# Stepwise mutation of a minibinder against ubiquitin-related modifier 1

The target was ubiquitin-related modifier 1, a small ubiquitin-like protein from Aspergillus oryzae.

Target sequence: MTTDTEINPESARPEAHGSLSVTVEFTGGLEMLFSNERKHSVTLPARLSDGGRPSISFLLEYLVKNVMKDERKELFMLEDNVRPGILVLINDADWELEGEEKYELQPADNIVFVSTLHGG

The site on the target included a glycine loop (G28, G29), the hydrophobic helix residues M32, L33 and L75, and the charged group E71, R72 and E74. It extended over strand residues T27, L89 and V112 to the loop residue D92 and the tail beginning at T116.

The starting binder had 90 residues and met this site with an N-terminal loop and two helices.

Starting sequence: SSALYALRPGETEREREIRITRILLKANQNFLVLLQAYIRQKMKEVKELRKTDPEEADELEAEVRNMIKKDIPQLEQEIKELAEELKALQ

Here is the predicted structure of the unmutated complex.
């Protein structure tokens, strides 16, 4: 019998053996690519098949595959990472301070993607 | 780098709202430029595709025209609303 619950108030942090929930926000125009919704609750496996923990890189792949219904992938991604001009915040800190795409997600993390300065 | 949305030392809540609104306004303006460039590139693709597969070229052109008719005005409206919000805050 599992003790996990998706609505348990104390489970801002999912159980370590099951799933990991984070909030993802899209703004600066990016919400257009994600069903015109700025805030998304995303549930990921707490452990990957290789035993590692999900990173921002894993989240990006998940978002494009499962959340992004818009077919214009290049408006969000370039070469397996966010395109130039997208700012990534991890709990209000620029991801450059946290290890960028290699940052390992923690329960209840808030990840914000902002389309800011266009590279061109 | 800094926490973009967090209240900064010495900043009032109103000043924070102004800063964030300016960031979002600029971001949406830049996204509009990106989308316009994307549309221009897709129209070039339509022209090339029409030489070899006119039916697929028609489908792509319809998608592009829908971007112009729906996506561009939606983004322009968001920019307008952010600009009005910024004016009201100042």
């Amino acid at each position: 019998m599992t003790t996990d619950t998706e609505i348990n108030p104390e489970s801002a942090r999912p159980e370590a053996h099951g799933s990991l929930s984070v909030t993802v926000e899209f703004t600066g125009g990016l919400e257009m690519l994600f069903s015109n919704e700025r805030k998304h609750s995303v549930t990921l496996p707490a452990r990957l098949s290789d035993g590692g923990r999900p990173s921002i890189s894993f989240l990006l792949e998940y978002l494009v595959k499962n959340v992004m219904k818009d077919e214009r992938k290049e408006l969000f991604m370039l070469e397996d990472n966010v395109r130039p001009g997208i700012l990534v915040l991890i709990n209000d800190a620029d991801w450059e301070l946290e290890g960028e795409e290699k940052y390992e997600l923690q329960p209840a993390d808030n990840i914000v993607f902002v389309s800011t300065l266009h590279g061109g | 780098s800094s926490a973009l949305y967090a209240l900064r030392p010495g900043e009032t809540e109103r000043e924070r709202e102004i800063r964030i609104t300016r960031i979002l306004l600029k971001a949406n303006q830049n996204f509009l430029v990106l989308l316009q460039a994307y549309i221009r590139q897709k129209m070039k693709e339509v022209k090339e595709l029409r030489k070899t597969d006119p039916e697929e070229a028609d489908e792509l052109e319809a998608e592009v025209r829908n971007m112009i008719k729906k996506d561009i005005p939606q983004l322009e409206q968001e920019i307008k609303e952010l600009a009005e919000e910024l004016k009201a805050l100042q």

All structures and binding outcomes reported here were computed, not measured. Each step mutated the best design so far, called the incumbent, and was compared with it.

## 1. N28A

Binder residue N28, in helix 1, rested against target G28. With N28A, the binder was predicted to hold the target far more loosely, and the mutation was dropped.

The variant could not be placed reliably on the target, so its contacts were unknown. Asparagine may have helped seat the helix against the glycine loop, whose exposed backbone can suit a small polar neighbour.

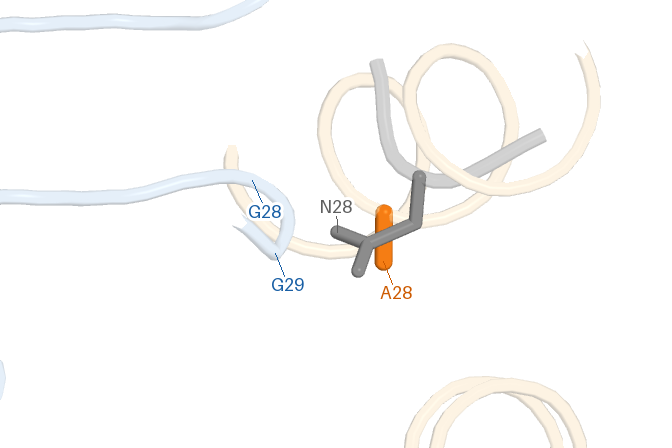
N28A beside target G28 and G29, with the old side chain in gray, the new one in orange and target residues in blue. Dashes in these pictures mark polar contacts in a single prediction; the text goes by what most predictions agree on, which may be fewer bonds.

## 2. K26Y, L75H and E78D

Binder K26, in helix 1, grazed target L117. In helix 2, L75 brushed target G29 and M32, and E78 lay near the like-charged target E31. The predicted effect on binding was strongly unfavorable, and the starting design remained the incumbent.

Y26 grazed target T116, H75 lay against M32, and D78 had no lasting partner. Binder A27, F31 and Q74 lost packing contacts, although S2 and L35 gained contacts. Polar histidine may have disturbed the hydrophobic packing around target M32, but its effect was not isolated.

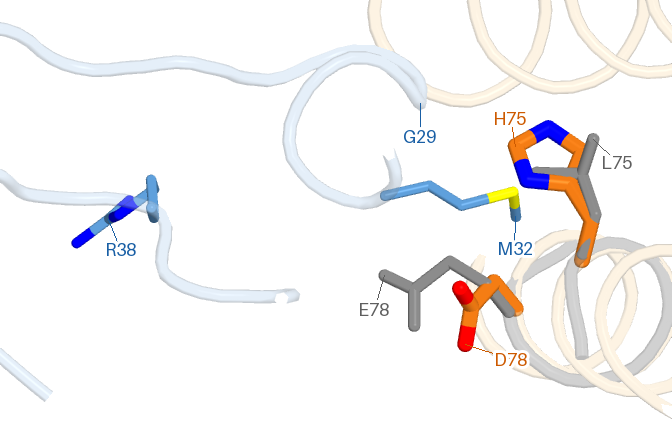
L75H and E78D with target G29, M32 and R38.

## 3. A37E

Binder A37, in helix 1, made no consistent contact with the target. Modelled in the complex, the A37E variant seemed a slightly stronger binder and became the incumbent.

E37 did not engage the target either, so the contacts did not explain the small gain.

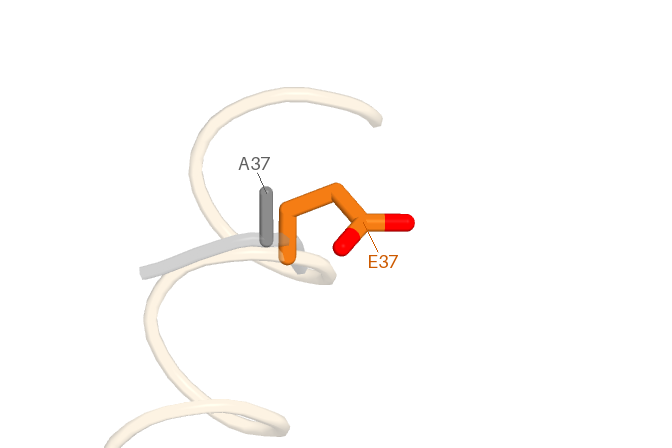
A37E, with no target residue near enough to be drawn.

## 4. V33R, M67D and Q74L

Binder V33, in helix 1, had no regular partner. In helix 2, M67 leaned on target R72, while Q74 touched M32 and hydrogen-bonded to N36. For these mutations, predicted binding was much lower, and none was kept.

R33 grazed target G119, and D67 formed a salt bridge with R72. L74 only skimmed target M32 and N36. Leucine cannot make glutamine's side-chain hydrogen bond, and that loss may have outweighed the new charge pair.

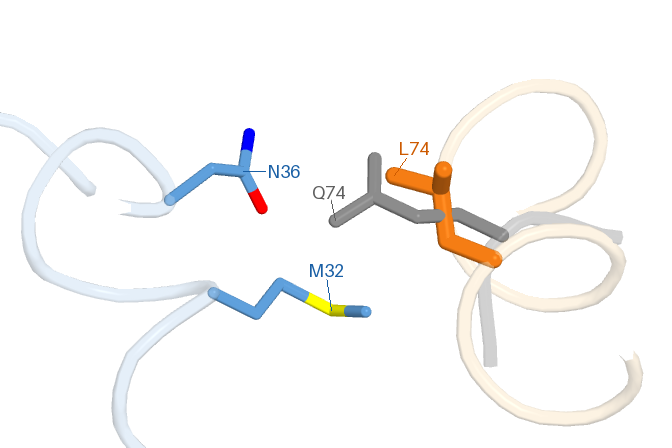
Q74L with target M32 and N36.

## 5. S1R, A3G and D71Y

In the binder's loop, S1 was unengaged and A3 touched target D92. D71, in helix 2, contacted target M32 and formed a salt bridge with R72. The mutant was predicted to bind far more loosely, so the incumbent stood.

R1 and G3 lightly touched target L97 and D92, respectively. Y71 lay against target M32 and L33 and hydrogen-bonded to E71, but the binder shifted, and its Y38 and M67 left R72. Replacing a small acid with a bulky ring plausibly removed an anchor.

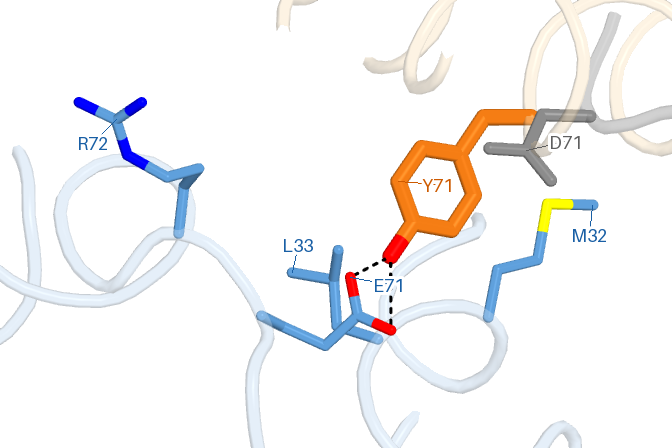
D71Y with target M32, L33, E71 and R72.

## 6. E78K

E78K reversed the charge of a helix 2 residue that sat close to target E31. The computed verdict on binding was neutral, and the incumbent was retained.

K78 made only glancing contact with E31. The binder's loop gained backbone hydrogen bonds to target D92, while Q74 and L75 lost their packing against M32. Any relief of repulsion was apparently small or offset.

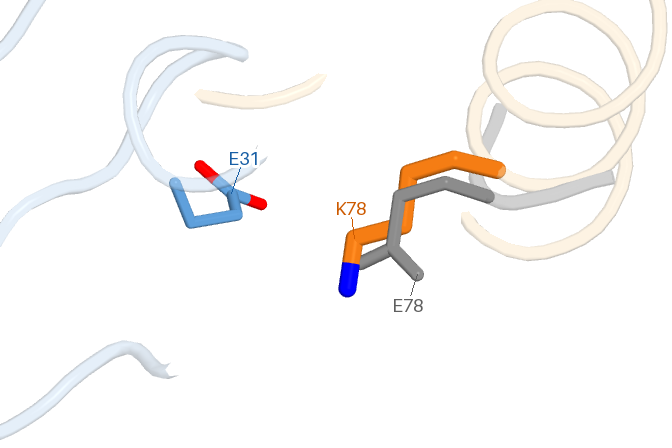
E78K with target E31.

## 7. R65K

Binder R65, in helix 2, had no persistent target contact. The modelled R65K variant seemed no different as a binder and was not adopted.

K65 was likewise unengaged, as might be expected of a charge-preserving swap outside the interface. Contacts changed elsewhere, including the loss of binder N28 against target G28, without net effect.

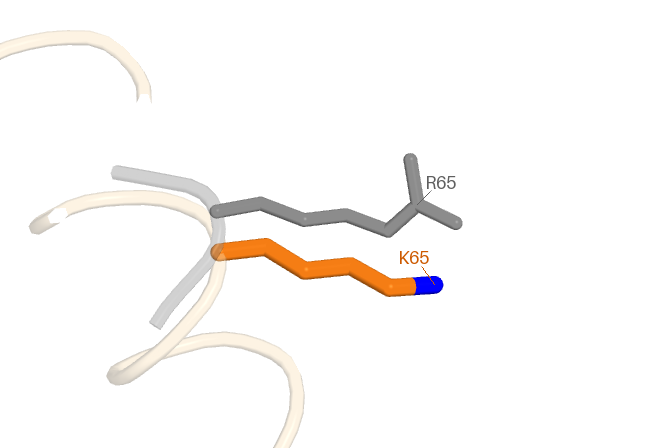
R65K, with no target residue within drawing range.

## 8. S1N, N30V and Y38K

Binder S1 had no fixed partner. In helix 1, N30 brushed target H118 and G120, and Y38 lay across R72, E74 and L75. Predicted binding fell sharply with these mutations, and they were discarded.

No dependable model of the complex emerged. A likely cause was Y38K, which removed a broad aromatic surface and put a positive charge near target R72, although the other mutations could have contributed.

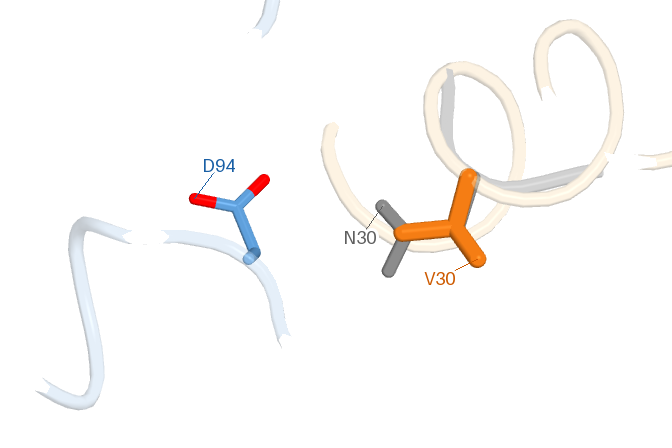
N30V with target D94, the old binder being laid onto the new pose.

## 9. N28A, N30Q and Q74H

Binder N28 rested on target G28, N30 skimmed the target's tail, and Q74 engaged M32 and N36. Together, the mutations were predicted to loosen binding greatly, and the incumbent stayed.

H74 preserved glutamine's contacts, and Q30 lay against target L117 and hydrogen-bonded to its backbone. A28 scarcely reached G28, however, and binder L24 and A27 lost their hold on target T27 and G28. Read with step 1, this suggested that N28A had unsettled helix 1.

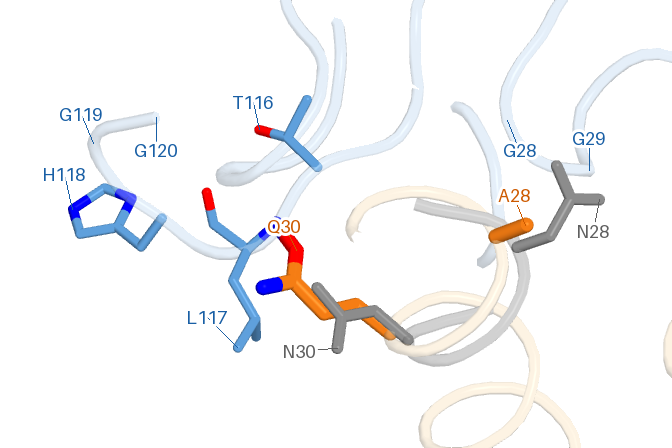
N30Q and N28A with target G28, G29 and the tail from T116 to G120.

## 10. A6K, E63K and R65K

Binder A6, in the loop, and E63 and R65, in helix 2, all lacked stable target contacts. The predicted effect on binding was favorable, and all three mutations joined A37E in the incumbent.

K6 settled against target D92, and K63 formed a salt bridge with target E71, while K65 remained unengaged. Since R65K alone had been neutral, the gain probably came from one or both of the lysines that met acidic residues.

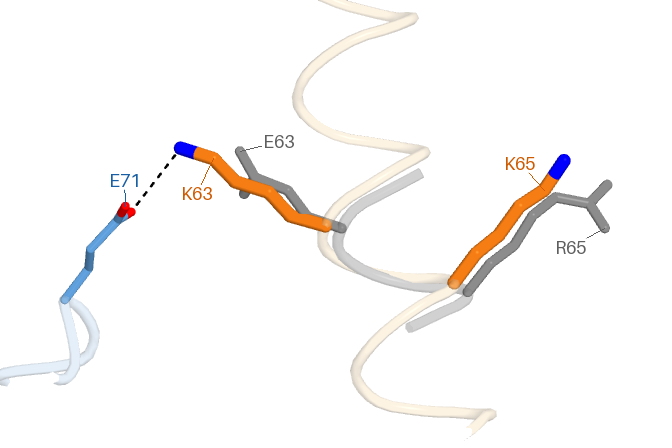
E63K and R65K with target E71.

## 11. Y5V, K6Y and L75T

In the binder's loop, Y5 lightly touched target T27, D92 and V112, and K6 lay against D92. Binder L75, in helix 2, contacted target M32. In the model, this variant seemed a weaker binder, and it was rejected.

Neither V5 nor Y6 held a contact, and T75 only grazed M32. Binder L24, N28 and F31 also lost packing, despite new contacts along the target's tail. Smaller side chains at 5 and 75 and the missing positive charge near D92 could each have contributed.

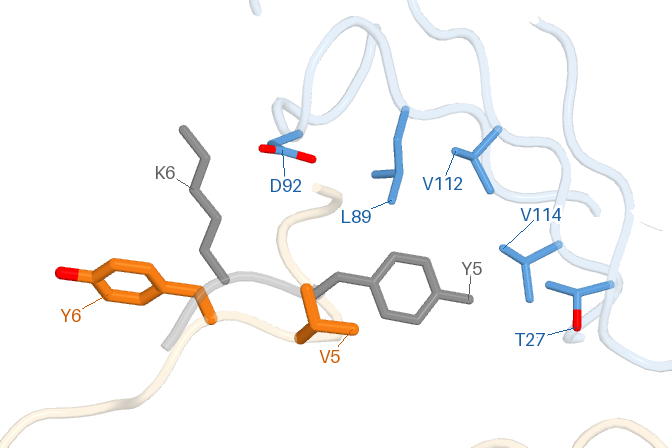
Y5V and K6Y with target T27, L89, D92, V112 and V114.

## 12. K6A, N28A and E78K

Binder K6 touched target D92 and N28 touched G28, while E78 had no steady partner in this incumbent. For this combination, computed binding was lower, and it was not carried forward.

A6 no longer reached D92, and binder L24 left target T27. A28 made a backbone hydrogen bond with target G28, and K78 lay on G28 and G29 and formed a salt bridge with E31. These additions apparently did not compensate for removing the side chains of K6, N28 or both.

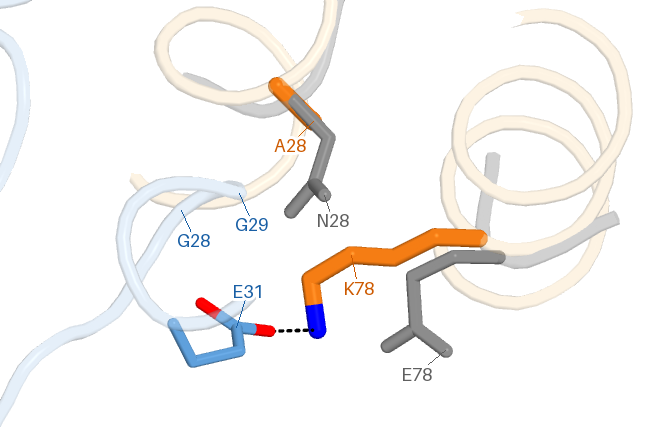
E78K and N28A with target G28, G29 and E31.

## 13. E78K

E78K was applied alone to the step 10 incumbent, in which binder E78 was unengaged. The mutant was predicted to bind about as tightly as the incumbent, which was kept.

K78 merely brushed target E31, so the salt bridge of step 12 may have depended on the accompanying mutations. New contacts with target H118 and G119 possibly balanced those lost by binder K6, L24 and N28.

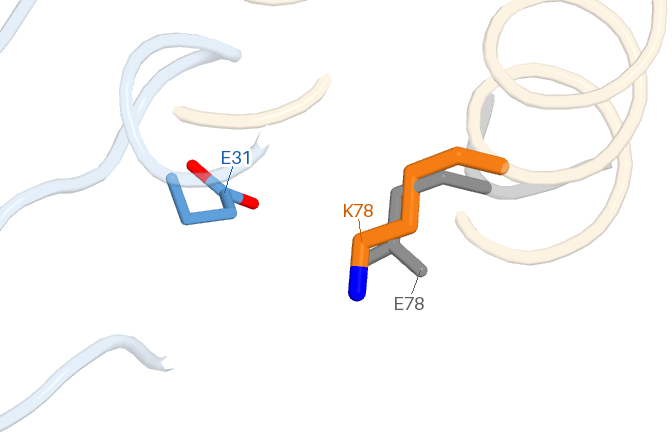
E78K beside target E31.

## 14. A3G, V33A and R40A

Binder A3 touched target D92, whereas V33 and R40, in helix 1, had no lasting partners. The computed verdict on binding was slightly favorable, and the variant became the incumbent.

G3 only grazed D92, and A33 and A40 stayed unengaged, but the backbone of binder L4, Y5 and K6 gained hydrogen bonds to D92. Glycine's flexibility may have let the loop settle around this aspartate. A3G was never tested alone, however, and did not produce these bonds in step 5.

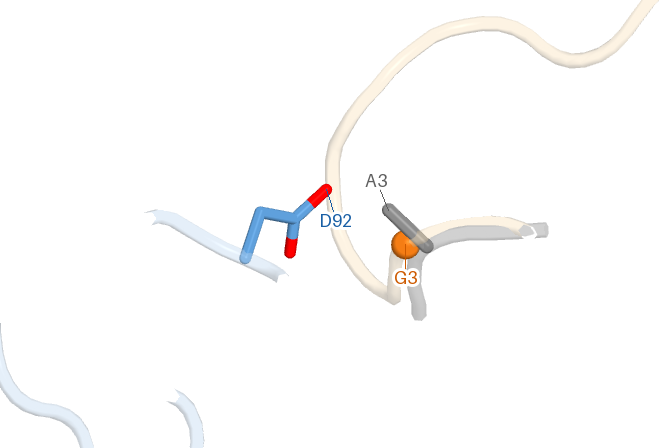
A3G with target D92.

## The best design

The step 14 design was the best overall. It carried A3G, A6K, V33A, A37E, R40A, E63K and R65K, had a confidently modelled interface, and was predicted to bind far better than the starting design.

Final sequence: SSGLYKLRPGETEREREIRITRILLKANQNFLALLQEYIAQKMKEVKELRKTDPEEADELEAKVKNMIKKDIPQLEQEIKELAEELKALQ

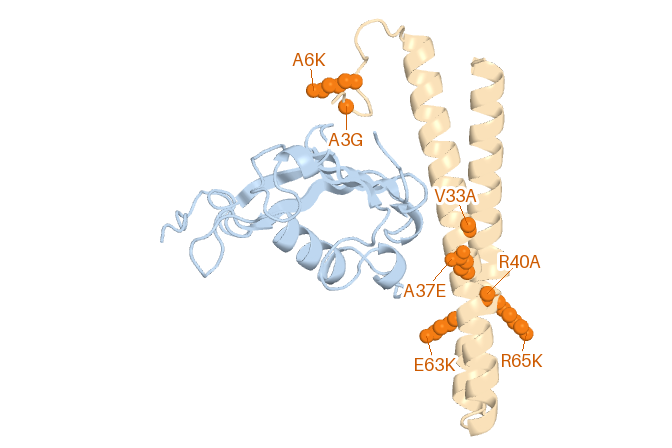
The final complex, with the target in pale blue, the binder in pale orange and side chains that differ from the start as orange spheres.

## What the target wants from a binder

The predictions favored keeping the binding face of helix 1. Binder L24, the small A27 and the polar N28 fitted against target T27 and G28. Larger hydrophobic side chains followed, with F31 on target G29, M32 and L33, L34 on L75 and R83, and the aromatic Y38 across R72, E74 and L75. Binder I23 and N30 held the target's tail at L117 and T116.

On helix 2, they favored complementary charges, pairing binder D71 with target R72 and K63 with target E71. Hydrophobic M67 and L75 of the binder rested on target R72 and M32, and polar Q74 hydrogen-bonded to N36. In the binder's loop, hydrophobic L4 and Y5 covered target L89 and V112, while K6 and the backbone engaged D92.

The clearest mutation to avoid was N28A, which lowered predicted binding alone and in both combinations. Variants that replaced binder Y5, K6, N30, Y38, M67, D71, Q74 or L75 also fared worse, although always with other mutations present. Reversing the charge at binder position 78 brought no predicted benefit by itself. The predicted gains came from mutations at or beyond the edge of the interface that left its core intact.